The target is a nucleotidyltransferase domain-containing protein from Atribacterota, possibly just one domain of it.

Target sequence: MIKENVGNLLKEMLQEVDYKEIILFGSRARGDYSEKSDHDILIVMKNNLTIREKMELSSILRKKLAKEGIDADFIIKSKKEINYYKTKIGNVVREVLKEGIRL

Starting nanobody: QVQLQESGGGLVQAGGSLRLSCAASERTDSSYSVGWFRQAPGREREFLAQIHLKFGIKYYAESVKDRTTISRDNAKNTVYLEMNNLNADDTGIYFCAASDSDSIMTEDDVLYWGQGTQVTVSS

In silico complex, binder last:
Amino acid sequence: MIKENVGNLLKEMLQEVDYKEIILFGSRARGDYSEKSDHDILIVMKNNLTIREKMELSSILRKKLAKEGIDADFIIKSKKEINYYKTKIGNVVREVLKEGIRL
Amino acid sequence: QVQLQESGGGLVQAGGSLRLSCAASERTDSSYSVGWFRQAPGREREFLAQIHLKFGIKYYAESVKDRTTISRDNAKNTVYLEMNNLNADDTGIYFCAASDSDSIMTEDDVLYWGQGTQVTVSS
Repeated sequence: MIKENVGNLLKEMLQEVDYKEIILFGSRARGDYSEKSDHDILIVMKNNLTIREKMELSSILRKKLAKEGIDADFIIKSKKEINYYKTKIGNVVREVLKEGIRL
Repeated sequence: QVQLQESGGGLVQAGGSLRLSCAASERTDSSYSVGWFRQAPGREREFLAQIHLKFGIKYYAESVKDRTTISRDNAKNTVYLEMNNLNADDTGIYFCAASDSDSIMTEDDVLYWGQGTQVTVSS
């Protein structure tokens, strides 16, 4: 049996959310992960969310994936925020842009 | 204070469908989820489905997920529950509920209840 695709689960969960793309990064994108490794996920939103809204969405998604046996961490940023941070040395956005896999 | 009003209940033929509406008396905070419970005669109230008003993220009880759809129309302050292929076990009082919890709501999480609408499935 093929294991459930985390990308398909996320697209279903987010079908009414106004996002631009969902990107897997970190150890699972690099291929140097264990079965116990978290899924590191960036959600690129079309519009800005407040910090409270980002935390709420992240909490909902983490809890829904946990019920499916999937441990995930989320970074939520707008396209505008991505464009700002992609030039900042040491920022995680640069790592995601190098190694991320669009889901 | 938000008041929730269910409509669309009544008598339904077995194998048929139901479509319930839950209208809010005023604009509900988009951080709330609105959902549905039902209570069959002599049984505990059970969770059916919920939808987050801002993000549209949905939860369904496993027992009904394959024949149930929850949706929202934020412009009308209304949440809809559609359930197909009804049988006698679907008879009961259906309640609309609102909560600010970020997970599947429980009765204890509910901030506002509707009055309930009776659904009766005839064979």

The site is mostly helical. It pairs a hydrophobic patch (Val17, Leu57, Ile60) with acidic residues (Glu16, Glu53, Glu56) and basic ones (Lys63, Lys64, Lys67). The nanobody starts out meeting it mainly through CDR2, with help from Asp102 in CDR3 and framework Arg72. Numbering runs sequentially along each chain, without an antibody scheme, and edits always refer to the binder.

Every structure and binding effect here comes from computation, not experiment.

## Mutant 1: K54Y/S103E

Against the target, the K54Y/S103E form is predicted to perform far worse than the running best, which is the starting design. No reliable pose emerges. Binder Lys54 in CDR2 makes a salt bridge with target Glu53 that tyrosine cannot replace, while Ser103 in CDR3 only grazes target Lys63. The lost charge is a plausible cause, but both edits are suspects.

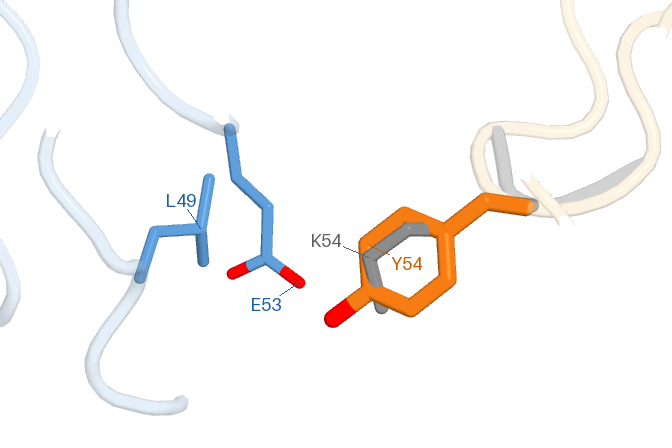
K54Y near target Leu49 and Glu53, with the old side chain gray, the new one orange and target residues blue. Throughout, dashed lines are the polar contacts of just the one model drawn; a bond that most other predictions lack is treated as absent in the text.

## Mutant 2: I57L/S103K

With I57L/S103K, predicted binding deteriorates sharply relative to the running best. The model cannot place this binder confidently. Its original Ile57, in CDR2, rests against target Ile60 and Lys64, and leucine branches differently, so it may fit less well. The new Lys103 could also be repelled by target Lys63.

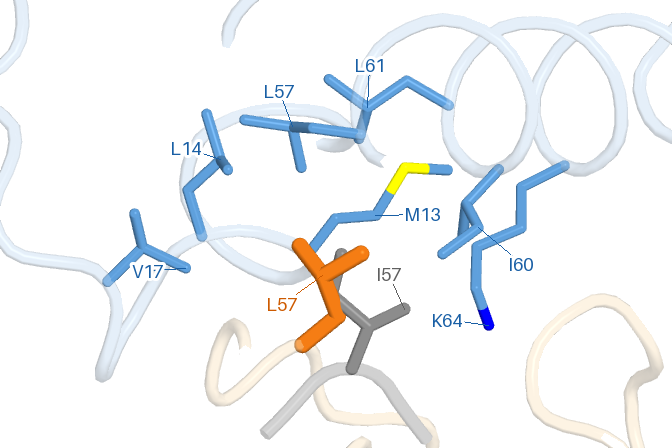
I57L with target residues including Leu57, Ile60 and Lys64.

## Mutant 3: Y59L/D102T

The binder with Y59L/D102T is a weaker predicted hit than the running best. Leu59 in CDR2 leans on target Lys64 as the tyrosine did, but binder Ile57 loses touch with that lysine. Thr102 touches target Ile60 and hydrogen-bonds to Lys63, giving up the aspartate's salt bridge to Lys63 and hydrogen bond to Ser59. That looks like a poor trade, though Y59L may share the cost.

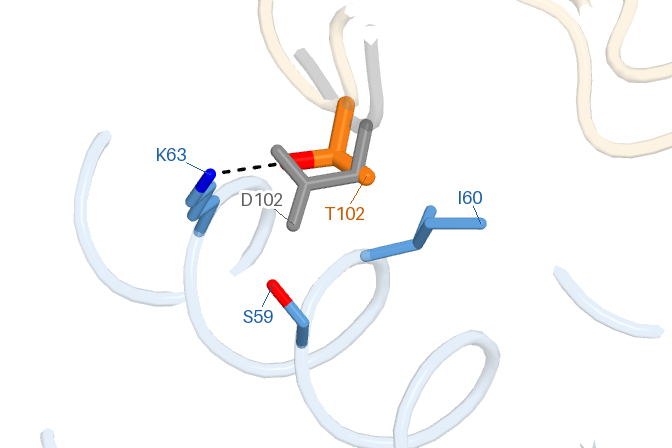
D102T beside target Ser59, Ile60 and Lys63.

## Mutant 4: K54R/S103G

The K54R/S103G form is predicted to outperform the running best, and takes its place. Binder Arg54 keeps the salt bridge to target Glu53 and extends to Glu56, as its broad guanidinium group suits neighbouring carboxylates. Gly103 still only brushes target Lys63, and binder Asp102 loses its salt bridge there. Arginine is the likelier source of the gain, but it is not tested alone.

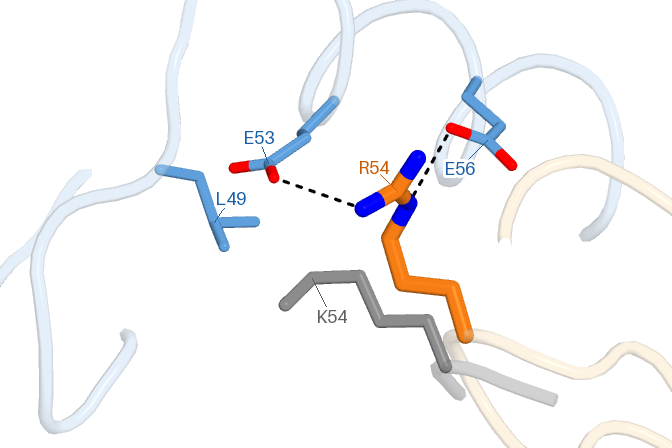
K54R with target Leu49, Glu53 and Glu56.

## Mutant 5: G56E/D102E

For G56E/D102E, modelled binding falls far below the running best. No dependable pose is found. Binder Gly56 in CDR2 sits at the edge of target Glu16, so a glutamate adds bulk and like charge. Lengthening binder Asp102 may also spoil its hydrogen bond to target Ser59.

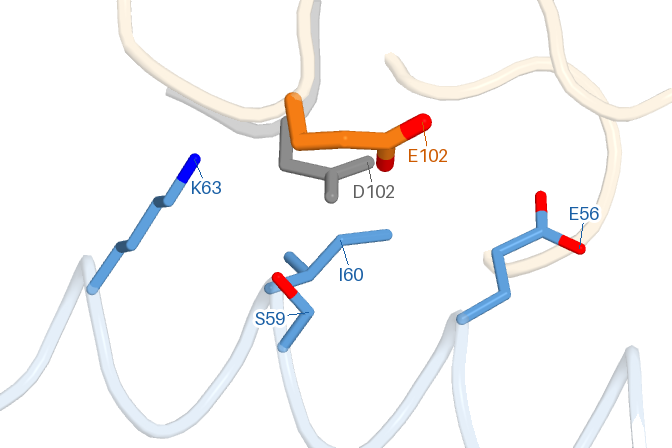
D102E laid onto the earlier design's pose, near target Glu56, Ser59, Ile60 and Lys63.

## Mutant 6: R54Y/G56I

The binder carrying R54Y/G56I is a far weaker predicted hit than the running best. Again there is no trustworthy pose. Tyrosine cannot reproduce the salt bridges from binder Arg54 to target Glu53 and Glu56. Isoleucine may crowd target Glu16 or restrict a backbone that glycine leaves flexible.

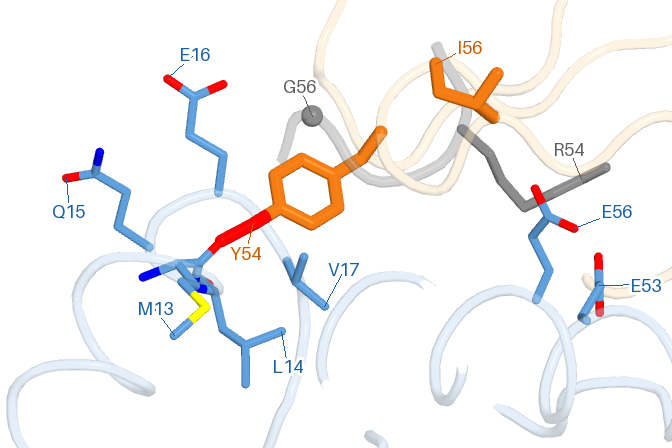
R54Y and G56I with target residues including Glu16, Glu53 and Glu56.

## Mutant 7: D29P/S33F

Against the target, the D29P/S33F form is expected to do better than the running best, so both CDR1 edits carry forward. Neither original residue has a steady target contact, and nor does Pro29. Binder Phe33, however, reaches target Ile60, and Asp102 regains its salt bridge to target Lys63. Extra hydrophobic cover probably helps, although proline could contribute by stiffening the loop.

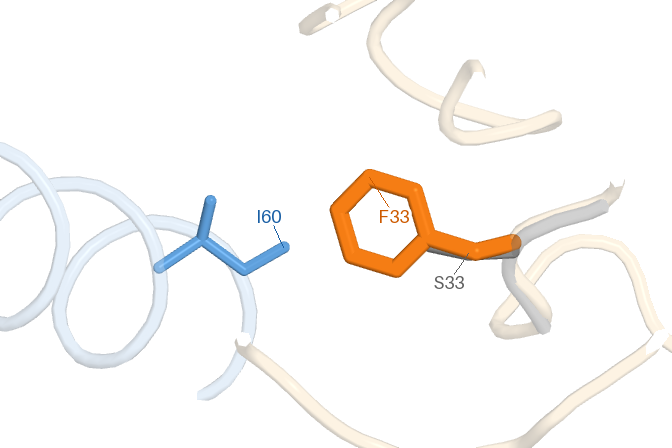
S33F next to target Ile60.

## Mutant 8: F33M/I104E

With F33M/I104E, predicted binding improves on the running best, and this mutant becomes the new reference. Binder Met33 lies against target Ile60 just as phenylalanine did. Glu104 in CDR3, like the isoleucine before it, hardly meets target Lys67. The contacts don't explain the gain, so a better methionine fit or longer-range attraction to the lysine are only guesses.

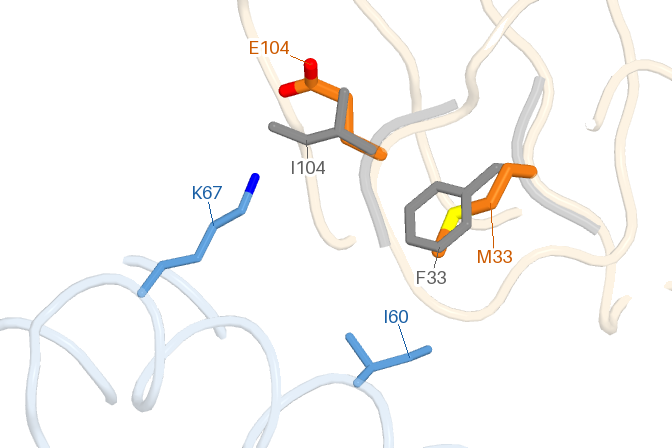
F33M and I104E with target Ile60 and Lys67.

## Mutant 9: F55M/K58T

The binder with F55M/K58T is predicted to be a much weaker hit than the running best. It has no reliable pose, and both CDR2 edits replace well-connected residues. Binder Phe55 nestles among target Val17, Leu49, Glu53, Glu56 and Leu57, where methionine lacks the ring's broad face. Binder Lys58 makes a backbone hydrogen bond to target Lys64, which threonine could in principle keep, and a salt bridge to Glu16, which it cannot.

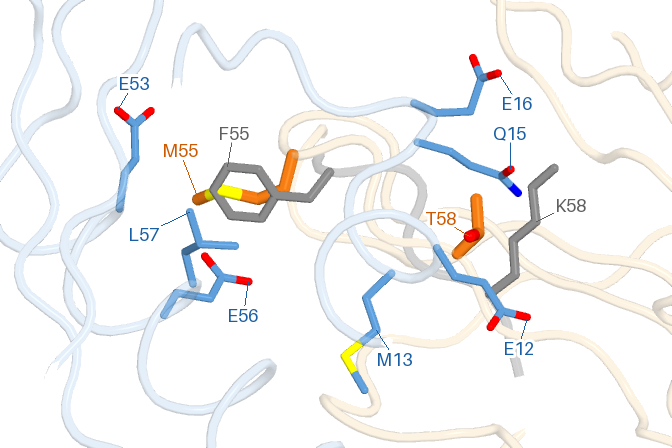
F55M and K58T with target residues including Glu16, Glu53, Glu56 and Leu57.

## Mutant 10: I57P/D102S

The I57P/D102S form performs far worse than the running best in the prediction. Binder Pro57 keeps contact with target Ile60 but not Lys64, and may distort CDR2. Ser102 hydrogen-bonds to target Ser59 and Lys63 but has no charge for a salt bridge. Each edit thus weakens the hold on a target lysine, and their shares can't be separated.

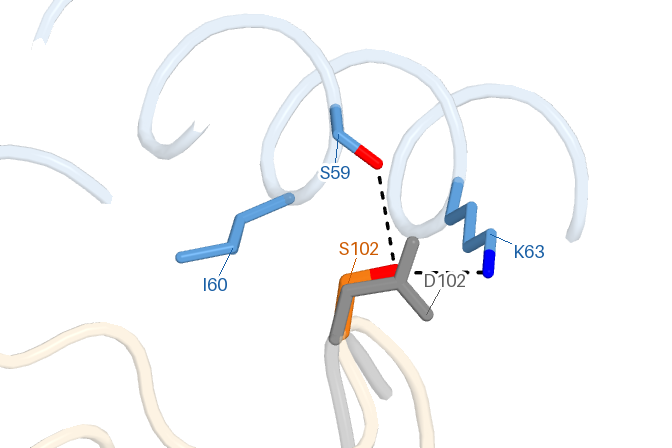
D102S near target Ser59, Ile60 and Lys63.

## Mutant 11: R54L/Y59S

Under R54L/Y59S, computed binding deteriorates relative to the running best. Binder Leu54 still touches target Glu53, but the salt bridges to Glu53 and Glu56 vanish, and binder His52 no longer lies against Glu56. Ser59 on the binder swaps the tyrosine's packing on target Lys64 for a hydrogen bond. Nonpolar contact seems a poor substitute for charge at 54, though losing the ring at 59 may matter too.

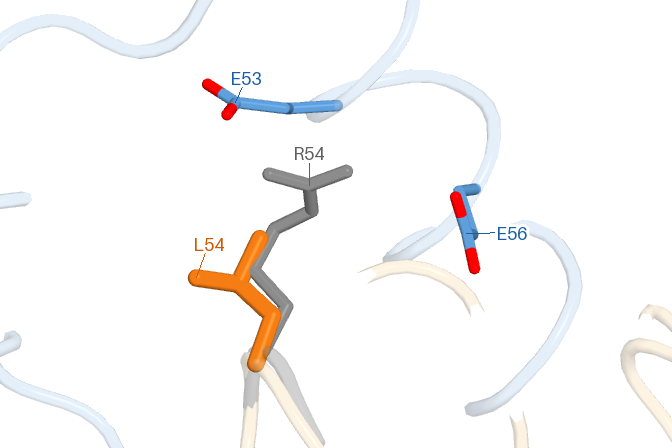
R54L beside target Glu53 and Glu56.

## Mutant 12: S31H/F55V

The binder with S31H/F55V is a far weaker predicted hit than the running best. The model settles on no convincing pose. Binder Ser31 in CDR1 only skims target Glu56, so it has little contact to lose, though histidine might crowd that spot. Valine is probably too short to span target Val17, Leu49 and Leu57 as binder Phe55 does.

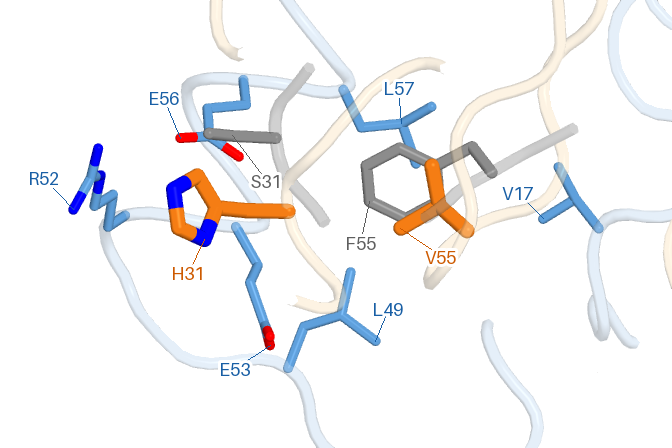
F55V and S31H with target residues including Val17, Leu49, Glu56 and Leu57.

## Mutant 13: S31Y/G56K

Against the target, the S31Y/G56K form is predicted to fare far worse than the running best. Binder Tyr31 finds no steady contact, and Lys56 rests on target Glu16 without forming a salt bridge. Around target Glu56, binder Tyr32 moves in, while His52 loses its hydrogen bond and packing and Arg54 its salt bridge. The added bulk seems to disturb an existing polar network.

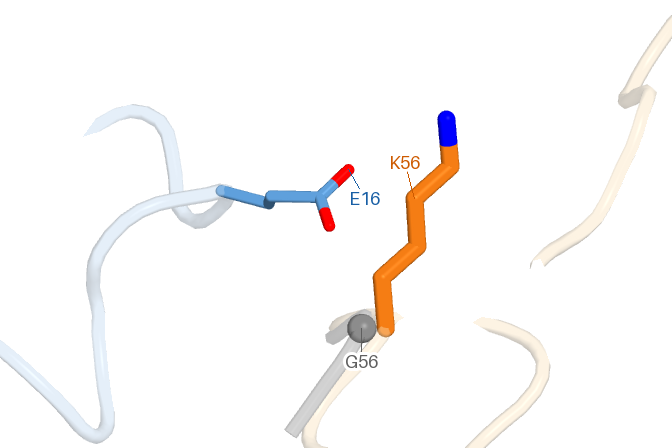
G56K next to target Glu16.

## Mutant 14: I51L/R54K

With I51L/R54K, expected binding drops below the running best. Binder Leu51 in CDR2 loses the isoleucine's marginal contact with target Glu16. Lys54 bridges to target Glu53 but not Glu56, and binder His52 and Phe55 stop packing against Glu56 as well. This mirrors mutant 4 and suggests that arginine offers more than charge alone, with the caveat that I51L comes along.

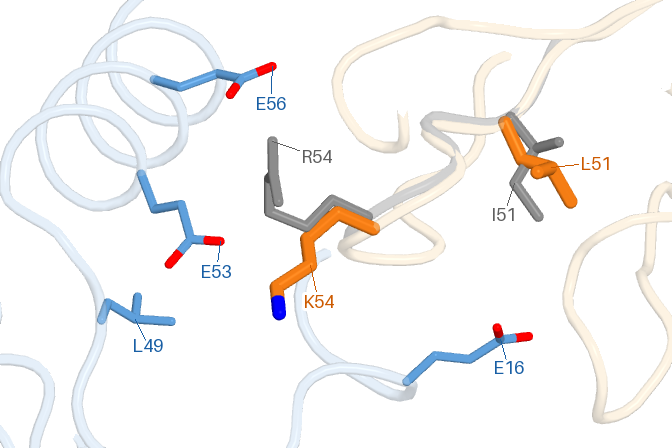
R54K and I51L with target Glu16, Leu49, Glu53 and Glu56.

## Mutant 15: G56H/D102Y

The binder with G56H/D102Y is a weaker modelled hit than the running best. Its His56 touches and hydrogen-bonds to target Glu16, but binder Arg72 loses its salt bridge there. Tyr102 spreads across target Glu56, Ser59, Ile60 and Lys63 without the aspartate's hydrogen bond or salt bridge, and binder His52 lets go of Glu56. The extra surface apparently fails to repay the polar contacts lost.

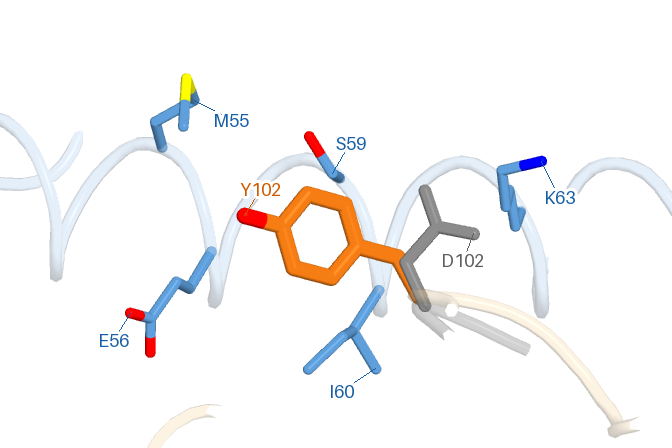
D102Y with target Met55, Glu56, Ser59, Ile60 and Lys63.

## Mutant 16: G56K/I57D

The G56K/I57D form is predicted to perform far below the running best. No reliable pose remains. Aspartate at binder position 57 puts a charge where isoleucine covers target Ile60, which is likely costly even with Lys64 nearby. G56K also featured in the large drop of mutant 13, so either edit could be responsible.

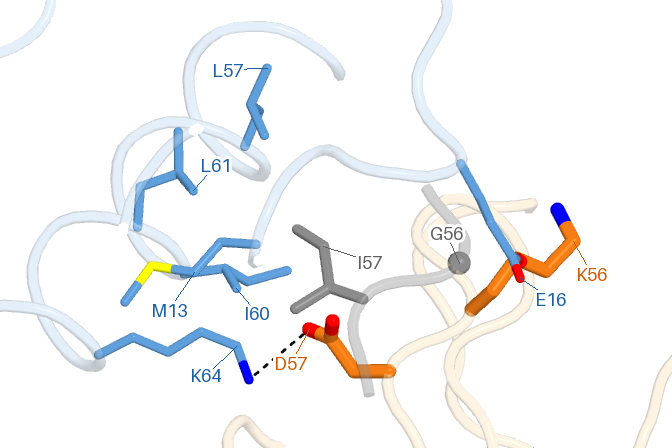
I57D and G56K with target residues including Glu16, Leu57, Ile60 and Lys64.

## Mutant 17: F55I/I57D

For F55I/I57D, predicted binding deteriorates steeply relative to the running best. The complex cannot be modelled with confidence. Isoleucine keeps binder position 55 hydrophobic but lacks the ring that covers target Val17 and Leu57, while Asp57 brings charge toward target Ile60. Together they probably undo the hydrophobic centre of the interface.

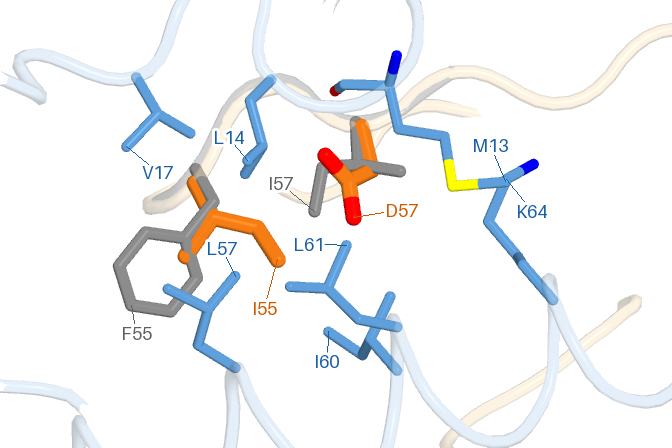
F55I and I57D laid onto the earlier design's pose, with target residues including Val17, Leu57, Ile60 and Lys64.

## What this target wants

The best design overall is mutant 8, which differs from the start by D29P/S33M/K54R/S103G/I104E. Its modelled interface is confident, and its predicted binding is far better than the starting design's.

Final sequence: QVQLQESGGGLVQAGGSLRLSCAASERTPSSYMVGWFRQAPGREREFLAQIHLRFGIKYYAESVKDRTTISRDNAKNTVYLEMNNLNADDTGIYFCAASDSDGEMTEDDVLYWGQGTQVTVSS

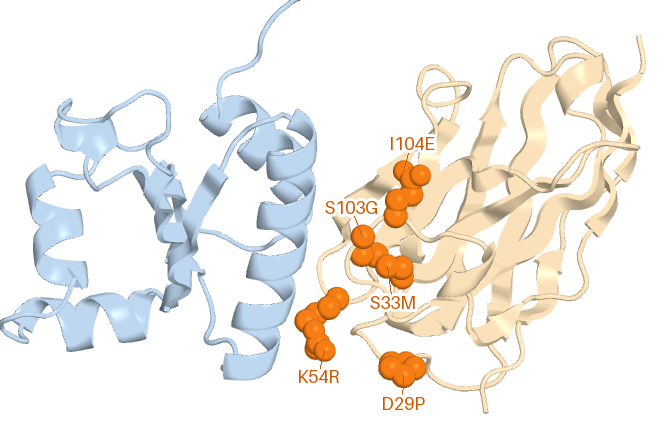
The whole final complex, with the target pale blue, the binder pale orange and side chains that differ from the start as orange spheres.

Since all edits come in pairs, preferences at single positions are inferences. The predictions favor a hydrophobic centre built on CDR2: binder Phe55 over target Val17, Leu49 and Leu57, and binder Ile57 against target Ile60 and Lys64. Binder Met33 adds cover on Ile60, and Tyr59 lies against Lys64.

Around that centre they favor matched polar partners. Binder Arg54 spans target Glu53 and Glu56, with His52 hydrogen-bonding to the latter. Binder Lys58 and Arg72 pair with target Glu16, and the short, acidic Asp102 engages target Ser59 and Lys63. Binder Pro29, Gly103 and Glu104 come with predicted gains but make little or no direct contact.

On this evidence, avoid adding a side chain at binder Gly56, removing the ring at 55, or changing the shape or charge of Ile57 or Asp102. Uncharged residues at 54 and bulky rings at 31 also appear only in mutants predicted to bind worse. New contacts look most useful when they leave the network around target Glu16 and Glu56 intact.